Questions and answers on a nanobody against an HPt domain-containing protein

The target is an HPt domain-containing protein from Eubacteriales.

Target sequence: MGLFEDLKQLDVDVDGGLKRIGGNEGLYKRLLNTFVKAMKAQQISPDFNTSDYEDVKEKAHAIKGTSGNLSITPVFEAYSQIMDLLRAEKPEEANEVLKKIIPVQDEIIACIEKYAE

Starting nanobody, the first parent, numbered sequentially along the chain: QVQLVESGGGLVQAGGSLRLSCAASRSISSFILIGWYRQAPGKQRELVADIDLDGDPHYADSVKGRFTIARDNAKNTAYLQMNSLKPEDTAVYYCNAFTIDSETFNLWGQGTQVTVSS

Predicted complex (target, then binder):
Amino acid sequence: MGLFEDLKQLDVDVDGGLKRIGGNEGLYKRLLNTFVKAMKAQQISPDFNTSDYEDVKEKAHAIKGTSGNLSITPVFEAYSQIMDLLRAEKPEEANEVLKKIIPVQDEIIACIEKYAE
Amino acid sequence: QVQLVESGGGLVQAGGSLRLSCAASRSISSFILIGWYRQAPGKQRELVADIDLDGDPHYADSVKGRFTIARDNAKNTAYLQMNSLKPEDTAVYYCNAFTIDSETFNLWGQGTQVTVSS
């Protein structure tokens, strides 16, 4: 039981992510570690200020981009929705999506960190 | 389009040093991983070193202790300091970067020749 099989159980498109970088597993693992760092640096509180959320838009944009490039599908889809809602000036609805994805993204992060040790 | 331009290659005697630069045409603050690969004639391209957005480096075993990678986000440049060069370090060195931008996720430079004479 390895990192890639555990990530597939969490709906990460590992095969797609490997294909995007030419099948280099070591490189994909290093990129997954950078994703964890980006997630920690760009954390968005589920109680963010819905009257002033430009910083949240910046963070959500970065998470969407990184997760999409690495084929971390559940996170990419959730943050795509969050970005669409923030651009539509619906921050309360974006927050509801954020609350739902946090436990999922935390499981993915924990999975990657388990194998980085 | 983001472009990577390598410089600093050349001819050097064994035991010498060179410093490679990789200048990006746009900000590298969004580069999640940037580094160098090398390819000697008749061999496959291999990783030399890369450095992530936190400044944490990774090195191939063959260069550990001799090469140092750094990034300078203010200058949009990554550097590879190569010390104690050996003839087996002779190769074309390619800058490589990964970004958060889906249009330019995986970027390659054109390469710079490093030749280490005996």

Every structure here is a computed model, and every effect on binding is a computed judgement of the interface, not a laboratory measurement.

1. Q: D54 sits in CDR2, the binder's second binding loop, where it packs on target K37 and forms a salt bridge with it. Does the D54→Q variant still hold onto the target as well as before?
A: Yes, just as well, by prediction, so the parent is unchanged. Q54 still packs on K37 but has no charge to form the salt bridge. The loss is probably cheap because D52 and D56, also in CDR2, still pair with K37. Elsewhere, F98 loses its packing on target I21.

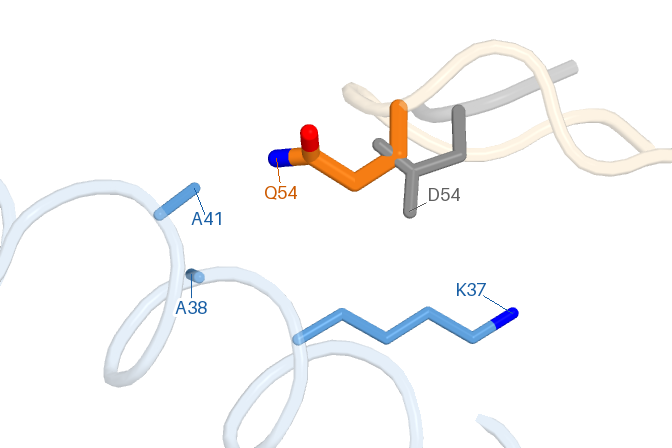
Close-up of D54→Q with target residues K37, A38 and A41; the old side chain is gray, the new one orange and the target blue. Throughout, dashed lines are the polar contacts of just the one model drawn; some don't hold up in repeat predictions, and the text doesn't count them.

2. Q: D101 is in CDR3, the third binding loop, and only grazes target N69. How would you characterise the impact of D101→E on the bound state?
A: The bound state is predicted to be essentially unaltered, and the parent stays. E101 makes the same slight contact with N69. The mutation keeps the negative charge and adds a little length, at a position that seems to carry little of the interface.

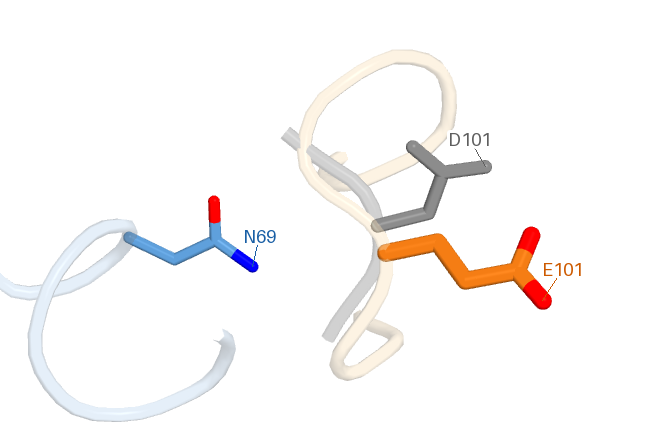
Close-up of D101→E with target residue N69.

3. Q: F98, in CDR3, packs on target I21, L27 and L31. What verdict would you give F98→L for binding the target?
A: Unfavourable; predicted binding goes down by a large margin, and the parent is kept. The model no longer places the binder reliably, so no new contacts can be read. Leucine is also greasy, but it is smaller and has no aromatic ring, so it probably fills this patch less well.

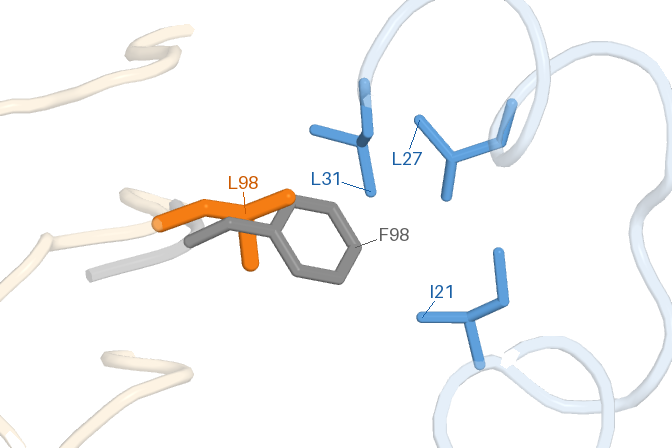
Close-up of F98→L with target residues I21, L27 and L31.

4. Q: D50, in CDR2, forms a salt bridge with target R30, while F105, in CDR3, packs on I21, N69 and L70. Does D50→N + F105→H make this binder a better binder?
A: No, a much worse one, according to the prediction, and the parent stands. The modelled complex is too uncertain to show what N50 or H105 touches. The pair removes a negative charge facing an arginine and puts a more polar ring in a partly greasy contact. Either change could hurt, and this mutant cannot separate them.

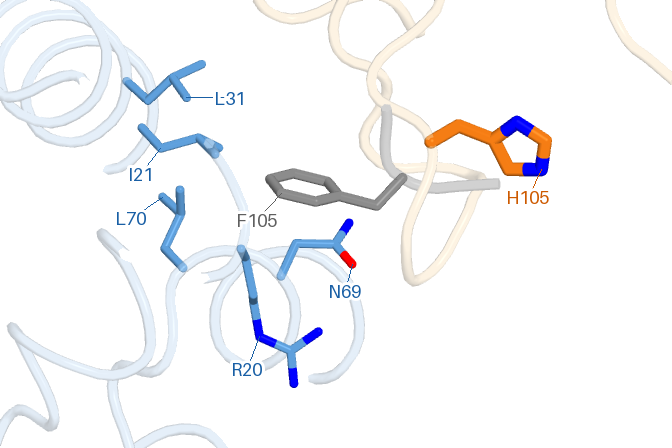
Close-up of F105→H with target residues R20, I21, L31, N69 and L70.

5. Q: H58, in CDR2, packs on target R30. Does the H58→L variant still hold onto the target as well as before?
A: Yes, and even better, by a plain predicted margin, so this mutant becomes the parent. L58 still packs on R30. L33 in CDR1, the first binding loop, now packs there too, and the backbone of D56 gains a hydrogen bond to R30. Leucine is greasy and uncharged, which probably suits the hydrocarbon part of the arginine side chain.

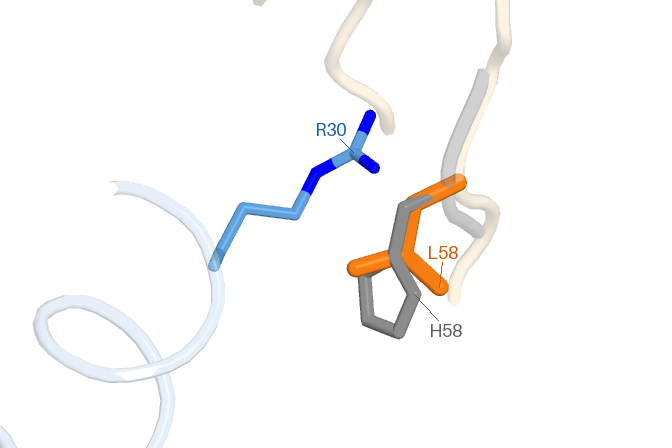
Close-up of H58→L with target residue R30.

6. Q: In the new parent, F105 packs on target I21 and N69. How would you characterise the impact of F105→Y on the bound state?
A: The bound state is predicted to be about as stable as before, and the parent remains. Y105 keeps both contacts, and its side chain adds a hydrogen bond to the backbone of N69. Meanwhile I32, in CDR1, loses its packing on L31. Tyrosine keeps the aromatic ring, which may be why the swap is tolerated.

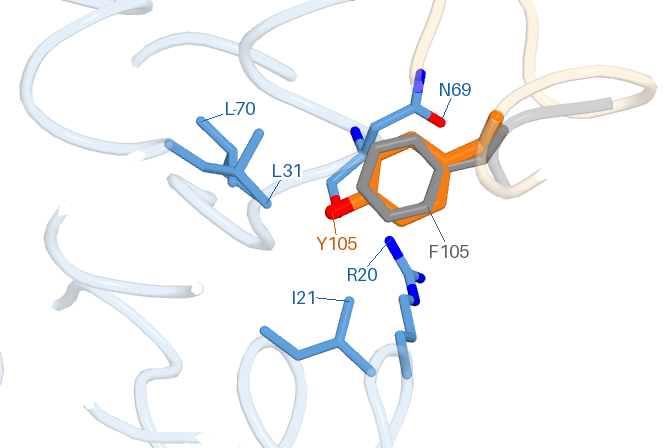
Close-up of F105→Y with target residues R20, I21, L31, N69 and L70.

7. Q: F105 packs on target I21 and N69. What verdict would you give F105→R for binding the target?
A: Unfavourable; predicted binding goes down sharply, and the parent is kept. R105 has lost I21 and keeps only a slight contact with N69. A charged, non-aromatic side chain is probably a poor replacement for a ring resting against isoleucine.

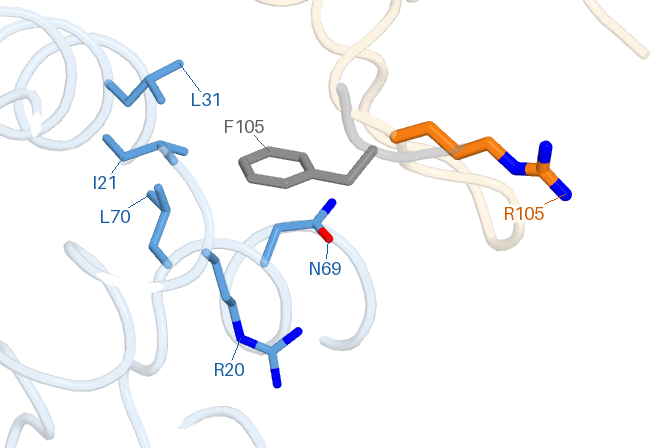
Close-up of F105→R with target residues R20, I21, L31, N69 and L70.

8. Q: D56, in CDR2, forms a salt bridge with target K37, and its backbone hydrogen-bonds to R30. Does D56→E make this binder a better binder?
A: No, it's predicted to be no different, and the parent carries on. E56 keeps both interactions. The likely reason is simple: glutamate has the same negative charge to offer the lysine.

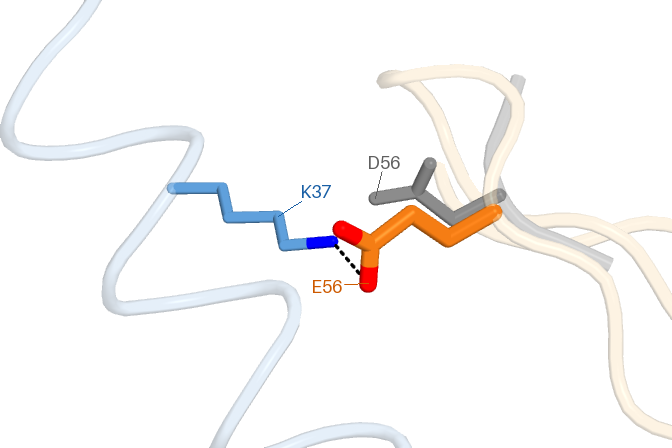
Close-up of D56→E with target residue K37.

9. Q: D56 has its salt bridge with target K37 and its backbone hydrogen bond to R30, and F105 packs on I21 and N69. Does the D56→N + F105→W variant still hold onto the target as well as before?
A: No, it is predicted to hold on less well, so the parent stays. W105 reaches more of the target, packing on I21, L31, N69 and L70. N56 keeps the backbone bond to R30 but loses the salt bridge, and the backbone of T99 in CDR3 loses its hydrogen bond to N69. The lost charge pair may matter, but the two mutations are not separated here.

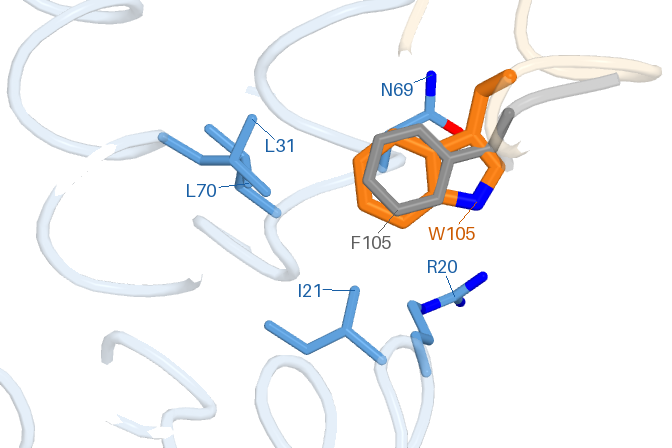
Close-up of F105→W with target residues R20, I21, L31, N69 and L70.

10. Q: D101→E returns, now in the parent that carries L58; D101 still only grazes target N69. How would you characterise its impact on the bound state?
A: The bound state is again predicted to be more or less unaltered, and the parent is retained. E101 touches N69 as lightly as D101 did. The same charge at a lightly used position probably leaves little to gain or lose.

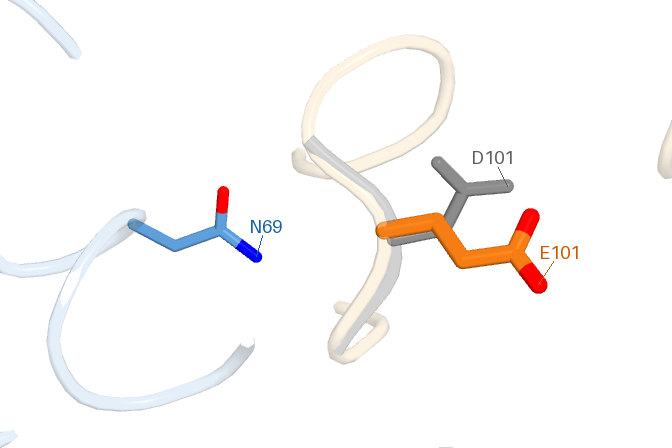
Close-up of D101→E with target residue N69.

11. Q: D56 pairs with target K37 through a salt bridge and with R30 through a backbone hydrogen bond. What verdict would you give D56→N, on its own, for binding the target?
A: Unfavourable; predicted binding goes down, and the parent holds its place. N56 keeps the backbone bond to R30 but not the salt bridge, since asparagine is neutral. Losing that charge pair is the likely cause. This mutation alone could therefore account for the drop seen when it was paired with F105→W, which leaves the tryptophan's own effect open.

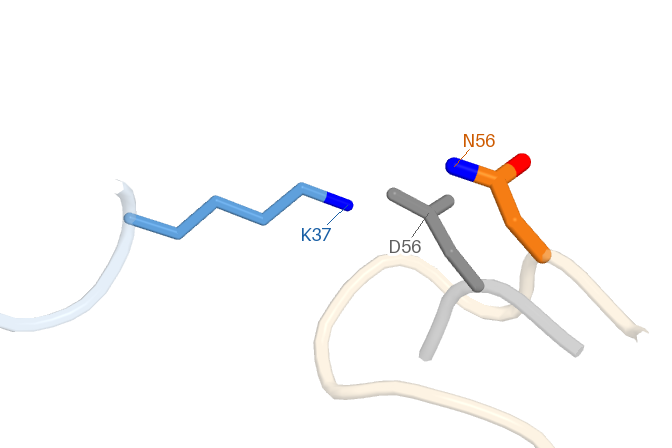
Close-up of D56→N with target residue K37.

12. Q: L33, in CDR1, packs on target R30 and L31. Does L33→F make this binder a better binder?
A: No, a far worse one, by prediction, and the parent is unchanged. The model cannot settle on a dependable arrangement, so the contacts of F33 are unknown. Phenylalanine is greasy too, so size is the likelier problem: the bulkier ring may not fit where leucine does.

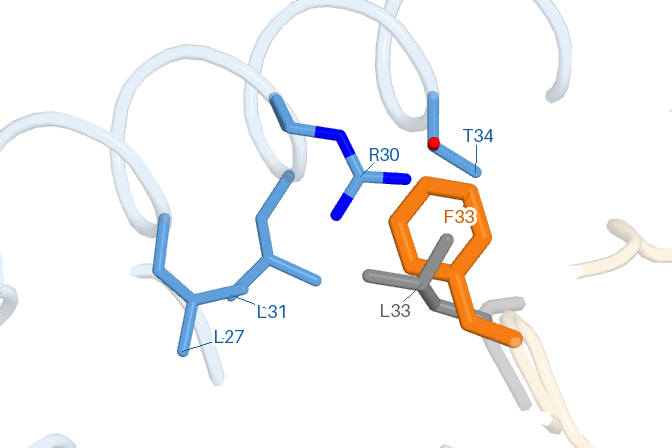
Close-up of L33→F with target residues L27, R30, L31 and T34.

13. Q: F98 packs on target I21, L27 and L31, and S102, also in CDR3, lightly touches R20 and N69. Does the F98→Y + S102→T variant still hold onto the target as well as before?
A: Yes, about as well, the prediction says, and the parent stays. Y98 keeps L27 and L31 but loses I21, while T102 makes only slight contacts, with R20, G65 and N69. Tyrosine's aromatic ring probably preserves much of what phenylalanine offered, though the pair does not show what each mutation does alone.

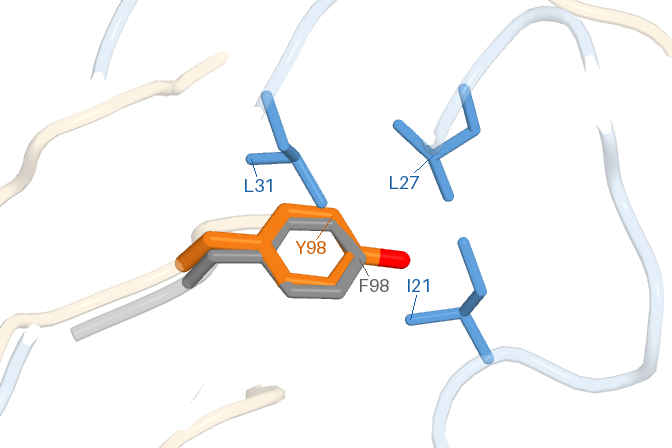
Close-up of F98→Y with target residues I21, L27 and L31.

14. Q: F98 packs on target I21, L27 and L31. How would you characterise the impact of F98→D on the bound state?
A: The bound state is predicted to be strongly destabilised, and the parent is kept. No trustworthy placement of the binder emerges, so the contacts of D98 cannot be described. A small, negatively charged side chain is probably badly matched to three greasy target residues.

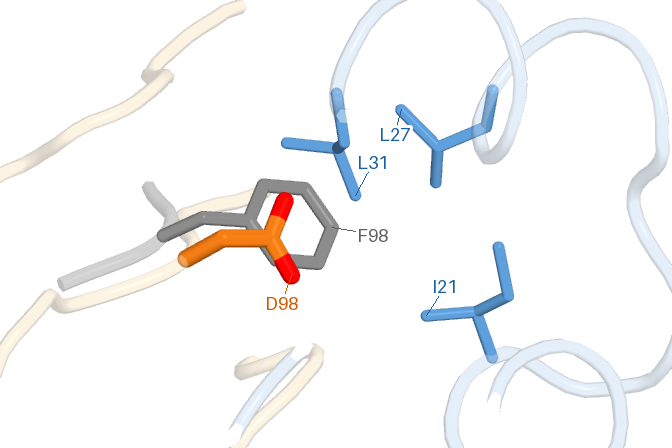
Close-up of F98→D with target residues I21, L27 and L31.

15. Q: F98 packs on target I21, L27 and L31, and F105 packs on I21 and N69. What verdict would you give F98→L + F105→W for binding the target?
A: Unfavourable; predicted binding goes down heavily, and the parent remains. The model gives no reliable contacts for either new side chain. F98→L alone had a similarly large cost in the starting design, so it may explain the result here. Once more, the effect of W105 cannot be isolated.

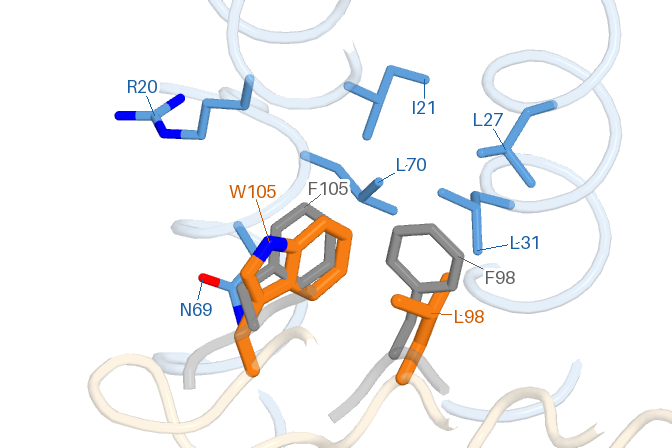
Close-up of F98→L and F105→W with target residues R20, I21, L27, L31, N69 and L70.

16. Q: D54 packs on target K37 and forms a salt bridge with it, and F105 packs on I21 and N69. Does D54→Q + F105→Y make this binder a better binder?
A: Yes, it is predicted to be plainly better, and it becomes the parent. Q54 still packs on K37 without the salt bridge, and Y105 still packs on I21 and N69. The side chain of N106, in CDR3, gains a hydrogen bond to the backbone of R20, while I32 loses L31 and the backbone of T99 loses N69. The N106 bond may help, but the contacts do not settle why the pair gains when each mutation was flat alone, D54→Q having been tried in the starting design.

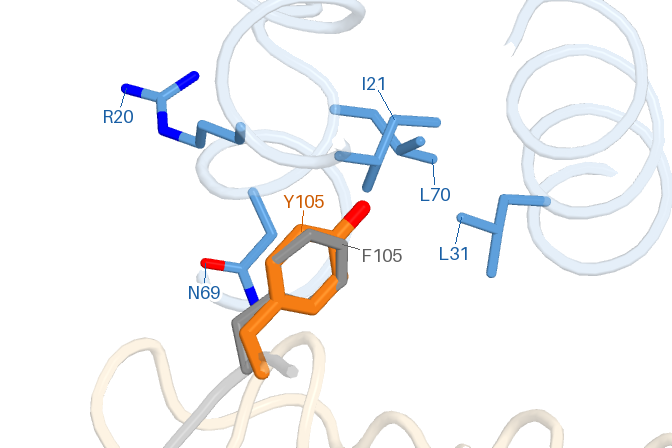
Close-up of F105→Y with target residues R20, I21, L31, N69 and L70.

17. Q: S102, in CDR3, lightly touches target N69. Does the S102→A variant still hold onto the target as well as before?
A: Yes, and even better, by a plain predicted margin, so it replaces the parent. A102 makes the same slight contact with N69, so the listed contacts do not explain the gain. Alanine is smaller and less polar than serine, which may suit this spot, but that is only a guess.

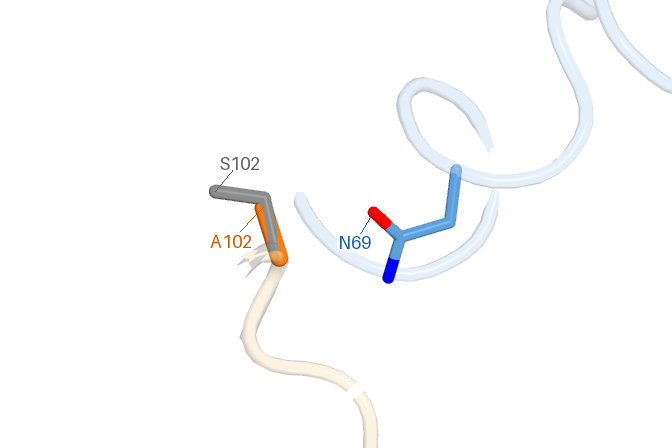
Close-up of S102→A with target residue N69.

This last mutant is the best of the series, predicted to bind far better than the starting design. It carries D54→Q, H58→L, S102→A and F105→Y.

Final nanobody: QVQLVESGGGLVQAGGSLRLSCAASRSISSFILIGWYRQAPGKQRELVADIDLQGDPLYADSVKGRFTIARDNAKNTAYLQMNSLKPEDTAVYYCNAFTIDAETYNLWGQGTQVTVSS

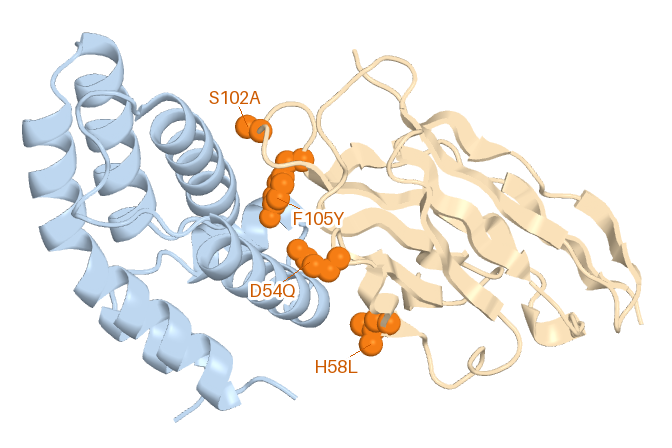
The whole final complex, with the target pale blue, the binder pale orange and the side chains that differ from the start shown as orange spheres.

What does this target want from a binder? The predictions favor an aromatic side chain at 98, set against the target's I21, L27 and L31. Leucine and aspartate there do badly, while tyrosine is tolerated, at least alongside S102→T. Position 105, against I21 and N69, also favors an aromatic ring: phenylalanine and tyrosine both serve, arginine is very costly, and tryptophan and histidine were never tested alone.

Around the target's R30 and K37, the predictions favor negative charge in CDR2. At 56 either acid works, but asparagine loses binding. D50 pairs with R30 and is best kept, although its only replacement came together with F105→H. D52 pairs with K37 and was never varied. Position 54 can give up its charge, provided those neighbours remain.

Leucine suits both 33 and 58, where it packs on R30; phenylalanine at 33 appears to be too much. Position 101 accepts either acid with little effect, and 102 favors small alanine for reasons the contacts leave open. Above all, the predictions advise against putting charge at 98 or 105, or removing it at 56.